Mutating a nanobody against an Aspergillus crystallin-domain protein

The starting design was a 115-residue nanobody, modelled against strands and loops of a beta/gamma crystallin 'Greek key' domain-containing protein from Aspergillus. All structures and outcomes here came from computation, and none was measured.

Target sequence: MRLALSFAASALLVTLTAAAPQAQPAPKVTIYNKGEYKGEQVTFAAKGECKSIAPRIESISIPGKSDVWCQVFNNRECQGEGGRVIVDSVAQFSVEEVYPAVICNVFRD

Starting nanobody: QVQLQESGGGLVQPGGSLRLSCAASGSNTNFAGMGWYRQPPGKQREWVATIVGEDILRYADSVKGRFAISRDNAKNTVYLQMNDLKPEDTAVYYCNAYRGTGESWGQGTQVTVSS

Modelled complex:
Amino acid sequence: MRLALSFAASALLVTLTAAAPQAQPAPKVTIYNKGEYKGEQVTFAAKGECKSIAPRIESISIPGKSDVWCQVFNNRECQGEGGRVIVDSVAQFSVEEVYPAVICNVFRD
Amino acid sequence: QVQLQESGGGLVQPGGSLRLSCAASGSNTNFAGMGWYRQPPGKQREWVATIVGEDILRYADSVKGRFAISRDNAKNTVYLQMNDLKPEDTAVYYCNAYRGTGESWGQGTQVTVSS
Repeated sequence: MRLALSFAASALLVTLTAAAPQAQPAPKVTIYNKGEYKGEQVTFAAKGECKSIAPRIESISIPGKSDVWCQVFNNRECQGEGGRVIVDSVAQFSVEEVYPAVICNVFRD
Repeated sequence: QVQLQESGGGLVQPGGSLRLSCAASGSNTNFAGMGWYRQPPGKQREWVATIVGEDILRYADSVKGRFAISRDNAKNTVYLQMNDLKPEDTAVYYCNAYRGTGESWGQGTQVTVSS
């Protein structure tokens, strides 16, 4: 009864608005608060979530040959206009690059 | 919030070309990444192309060499030039954009490739 009526129509609408095409687990990215992939670290899936580390990101490891892209932010909440886009690992951000946070996504899926 | 509007779809013969546009309007339209997806009849939505920043481009294998994505930041618009169209390119094409923790999607534009 309830299943046939509402969910058939909702399923069609949900299919059109279904979340990004993620058929498989997204690749993992690691951010570090020291250069050369050292210090404290946070590992996360590239799913468009804001991730941060104190006092700032000094290195970031992106899996080789992955379809991952990341944007860094000058605030911990990933608000406003972001900084530069990164598609490869960065062994050391410069001292002028103060980015405590990052959002990563995949090009596909 | 941001509104995305696709245009440029239509009916075209095999081997023909179309250019899709996706215009962003509303507040805060400076997106880091914009892209195109498509949903063929009776199939799941699939990725087509993405542009990140000004010049980082990626394409699905099925369209590589035939489709070209570009953007005009002054107009807050992303384009998809589709050449050498084939019947299997028939789909509803959706634009999306990524900014911060959110993403936006357009309503879609129909592309039909048929003789």

Residues are numbered sequentially along each chain, without an antibody scheme. The binder's framework W47 and CDR2 residues T50, V52, I56 and R58 surrounded target F107, with W47 and T50 hydrogen-bonded to its backbone. Binder A32 in CDR1, V52, and Y98 in CDR3 rested against target W69, while binder N30 hydrogen-bonded to target E81. Each variant was compared with the parent sequence, meaning the best design up to that point.

As for R to L at position 58, the binder ended up with weaker predicted binding. The arginine had lain against target F107, possibly favored by its long reach and the attraction between a cation and an aromatic ring. The variant could not be placed reliably, so leucine's contacts were unknown, and R58 stayed.

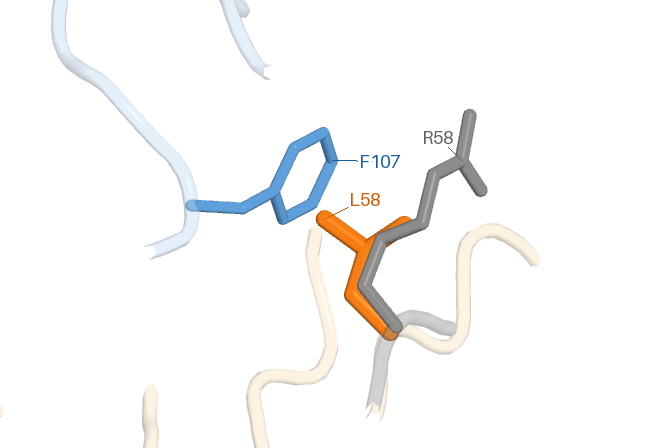
R to L at position 58 near target F107, overlaid on the parent pose, with the old side chain gray, the new one orange and the target blue. The close-ups each come from a single predicted structure, whose polar contacts are dashed; only those that persist from model to model count as bonds in the text.

Next came A to V at position 32 with Y to I at position 98, and the prediction was greatly enhanced binding. Valine kept alanine's contact with target W69 and also reached Q71. Isoleucine stayed on target W69 but gave up tyrosine's contact with N105. Branched aliphatic groups may have fitted the tryptophan more snugly, though neither mutation was tested alone. Both entered the parent sequence.

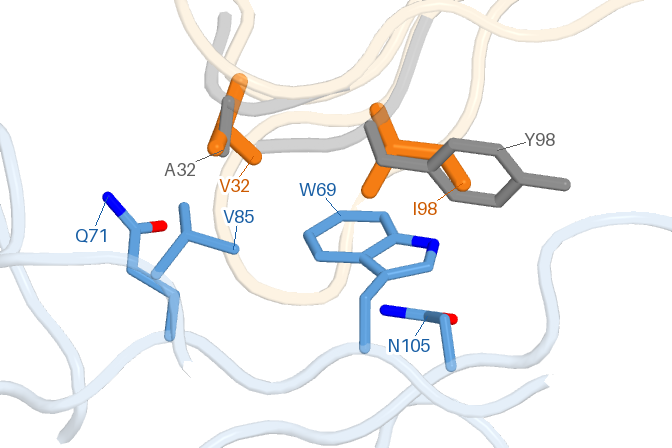
A to V at position 32 and Y to I at position 98, with target W69, Q71, V85 and N105.

Modelled engagement of the target intensified with I to F at position 56 and G to D at position 102. Phenylalanine touched target V85, V87 and F107, as isoleucine had in the parent sequence, while position 102 in CDR3 made no lasting contact before or after. An aromatic ring may have covered that hydrophobic patch better, but the contacts did not reveal the source of the gain. Both mutations were carried forward.

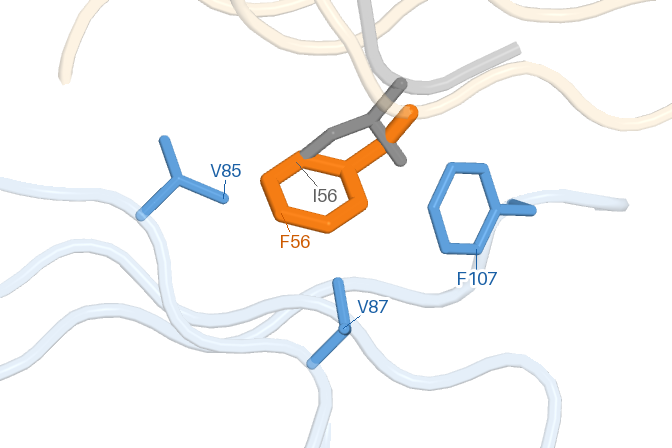
I to F at position 56, with target V85, V87 and F107.

After F to I at position 56 and I to Y at position 98, predicted affinity was reduced. Both mutations restored starting residues. Isoleucine met the same target patch as phenylalanine, and tyrosine regained target N105 alongside W69, so an added contact did not guarantee an improvement. The parent sequence kept F56 and I98.

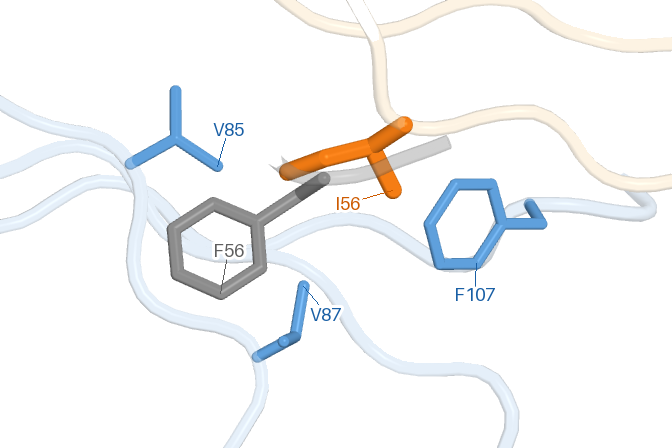
F to I at position 56, with target V85, V87 and F107.

What G to Y at position 33 produced was much weaker predicted binding. This CDR1 glycine had only grazed target W69. Tyrosine pressed against target W69 and F107 and hydrogen-bonded to the F107 backbone, so the contacts alone did not explain the loss. Its bulk may have crowded an already occupied region, and glycine was retained.

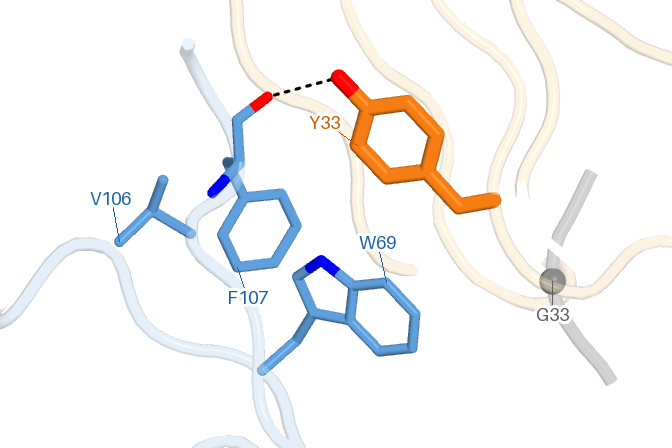
G to Y at position 33, with target W69, V106 and F107.

With V to F at position 32 and F to V at position 56, the nanobody was expected to bind far worse. The ring at 32 added target F73 to W69 and Q71, while the shorter residue at 56 held target V85 and F107 but lost V87. Crowding at one site, a gap at the other, or both could have been responsible. Neither mutation was kept.

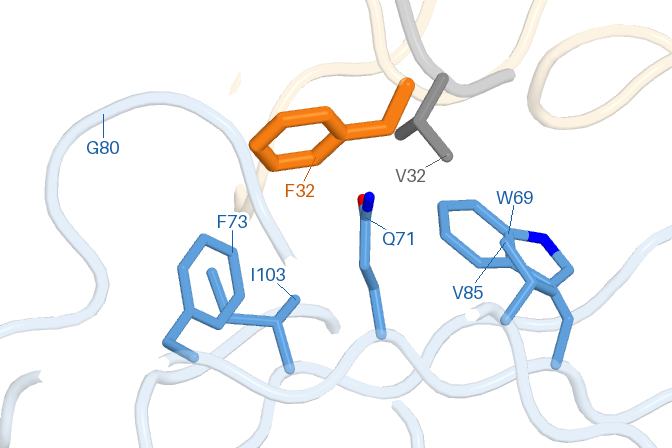
V to F at position 32, with target residues including W69, Q71 and F73.

For F to Y at position 56 with R to W at position 58, the predicted call was sharply reduced binding. Tyrosine retained target V85 and V87 but left F107, while tryptophan touched target V87 and F107. Binder V52 also lost target F107, and the binder's framework Y37 lost a hydrogen bond to the backbone of target D109. These wider losses suggested that the larger rings had shifted the interface, and the variant was dropped.

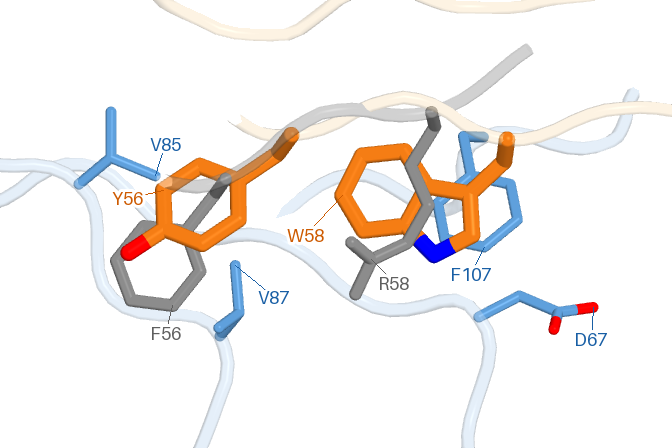
F to Y at position 56 and R to W at position 58, with target D67, V85, V87 and F107.

Computed engagement strengthened with G to N at position 100. This CDR3 glycine had only brushed target F73 and I103. Asparagine settled against target F73 and hydrogen-bonded to the backbone of C78 and G80. Its short amide probably suited that loop, since loops often leave backbone groups free to pair. N100 joined the parent sequence.

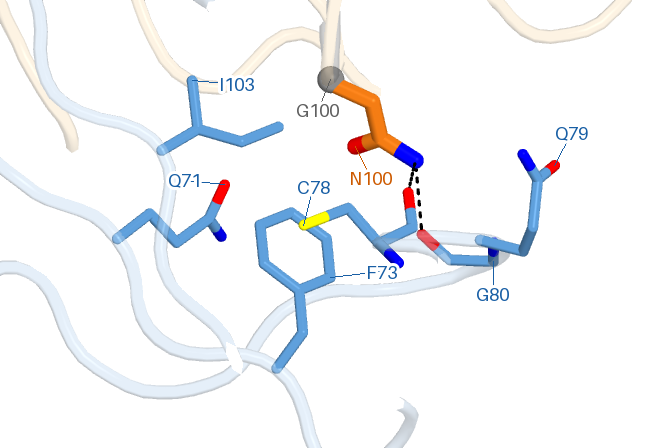
G to N at position 100, with target residues including F73, C78 and G80.

Predicted affinity after N to V at position 30 and N to R at position 100 was greatly reduced. By then binder N30 had only a marginal contact with target E81, whereas N100 bonded to the target loop. That made the long arginine the likelier cause, but no dependable pose emerged to support the idea. Both asparagines stayed.

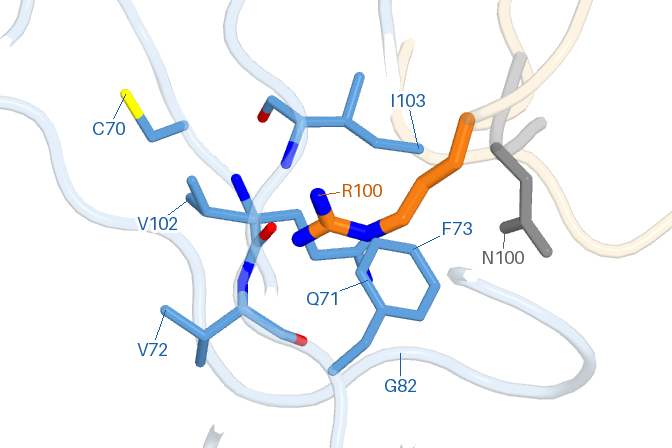
N to R at position 100, overlaid on the parent pose, with target residues including Q71, F73 and I103.

Together, V to F at position 52 and F to L at position 56 produced far weaker modelled binding. V52 had nestled among target W69, V85 and F107, where a ring may have lacked room, and F56 had covered the adjoining patch. The new contacts were uncertain, and the parent sequence stood.

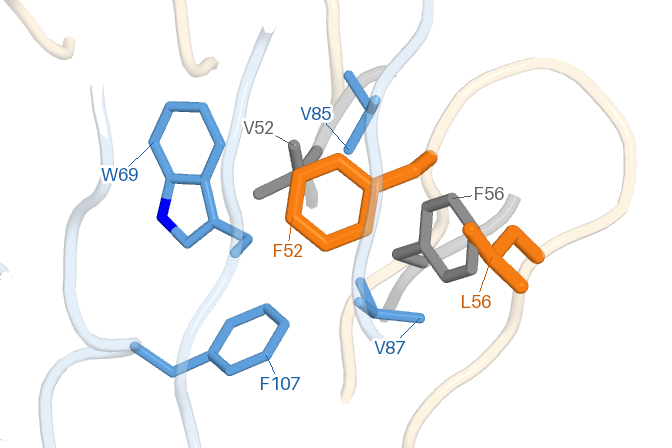
V to F at position 52 and F to L at position 56, with target W69, V85, V87 and F107.

As for T to M at position 50 and N to L at position 100, predicted binding ended up far worse. Neither new side chain offered a comparable polar group for the backbone of target F107, or of C78 and G80. Lost hydrogen bonds were thus a plausible cause, although the variant's placement was unreliable. It was discarded.

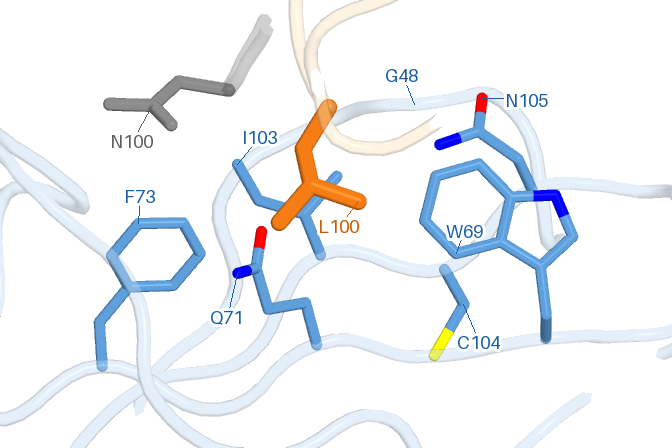
N to L at position 100, overlaid on the parent pose, with target residues including Q71, F73 and I103.

Next came I to V at position 98 with N to K at position 100, and the prediction was much reduced binding. No trustworthy pose was found. Valine may have reached target W69 less well, and lysine may have been too long to bond with the loop as asparagine had. Neither was carried forward.

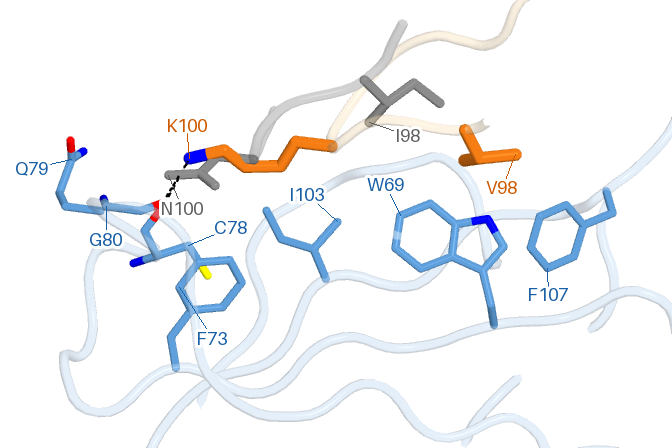
I to V at position 98 and N to K at position 100, with target residues including W69, F73, C78 and G80.

Modelled engagement waned steeply with T to W at position 50 and F to L at position 56. Tryptophan still touched target F107 but lacked threonine's hydrogen bond to its backbone. Leucine kept target F107 while losing V85 and V87, and binder Y37 no longer rested against target D109. A larger ring apparently could not offset these losses, and the parent sequence remained.

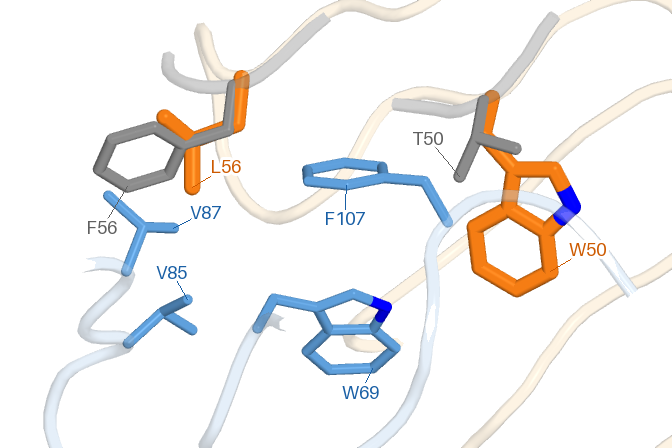
T to W at position 50 and F to L at position 56, with target W69, V85, V87 and F107.

After T to V at position 50 and R to I at position 58, computed affinity fell sharply. Both original residues had contacted target F107. Valine resembles threonine in shape but lacks its hydroxyl, which hinted that the hydrogen bond mattered. However, an aliphatic residue at 58 had already been unfavorable alone, and this pose was uncertain. Both mutations were set aside.

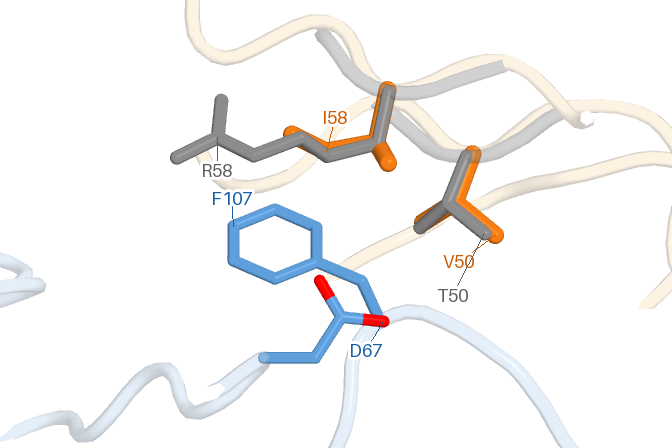
T to V at position 50 and R to I at position 58, overlaid on the parent pose, with target D67 and F107.

What F to R at position 56 and N to E at position 100 produced was far weaker predicted binding. The new contacts could not be established. Arginine's charge may have suited the hydrophobic patch at target V85, V87 and F107 poorly, and charged glutamate cannot donate hydrogen bonds to backbone carbonyls as asparagine can. The variant was not kept.

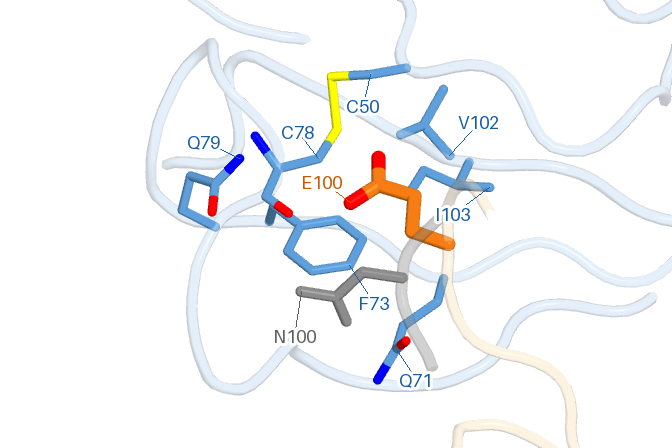
N to E at position 100, overlaid on the parent pose, with target residues including F73, C78 and Q79.

With V to I at position 32 and T to N at position 50, the binder ended up much worse in predicted affinity. Valine had fitted against target W69 and Q71, and threonine had both touched and bonded to target F107. Extra bulk or altered hydrogen-bond geometry may have interfered, but without a reliable pose the cause stayed open. The parent sequence was unchanged.

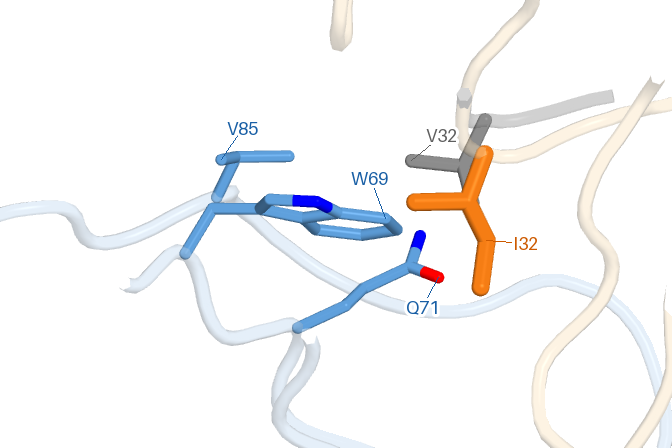
V to I at position 32, overlaid on the parent pose, with target W69, Q71 and V85.

The best design overall carried V32, F56, I98, N100 and D102. Its interface was confidently modelled, and its predicted binding was far better than that of the starting design.

Best sequence: QVQLQESGGGLVQPGGSLRLSCAASGSNTNFVGMGWYRQPPGKQREWVATIVGEDFLRYADSVKGRFAISRDNAKNTVYLQMNDLKPEDTAVYYCNAIRNTDESWGQGTQVTVSS

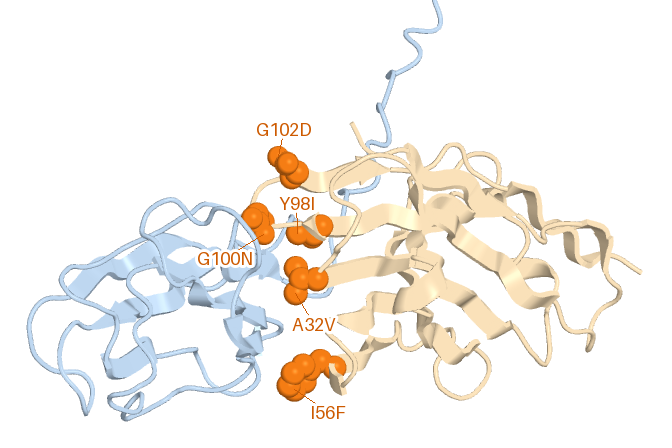
The final complex, with the target pale blue, the binder pale orange and side chains that differ from the start as orange spheres.

Against this target, the predictions favored close hydrophobic packing combined with hydrogen bonds to loop backbone. Target W69 was best served by branched aliphatic binder residues: V32, V52 and I98. Around target F107, the favored binder had a small hydroxyl-bearing T50, an aromatic F56 extending over target V85 and V87, and a long, cationic R58, supported by backbone-directed bonds from its framework Y37 and W47. At binder position 100, a short amide suited target F73, C78 and G80, while D102 had no demonstrated role.

The predictions argued against leucine at binder position 58 and tyrosine at 33. Less directly, because those mutations came in pairs, they also disfavored enlarging 32 or 52 and replacing T50, F56 or N100.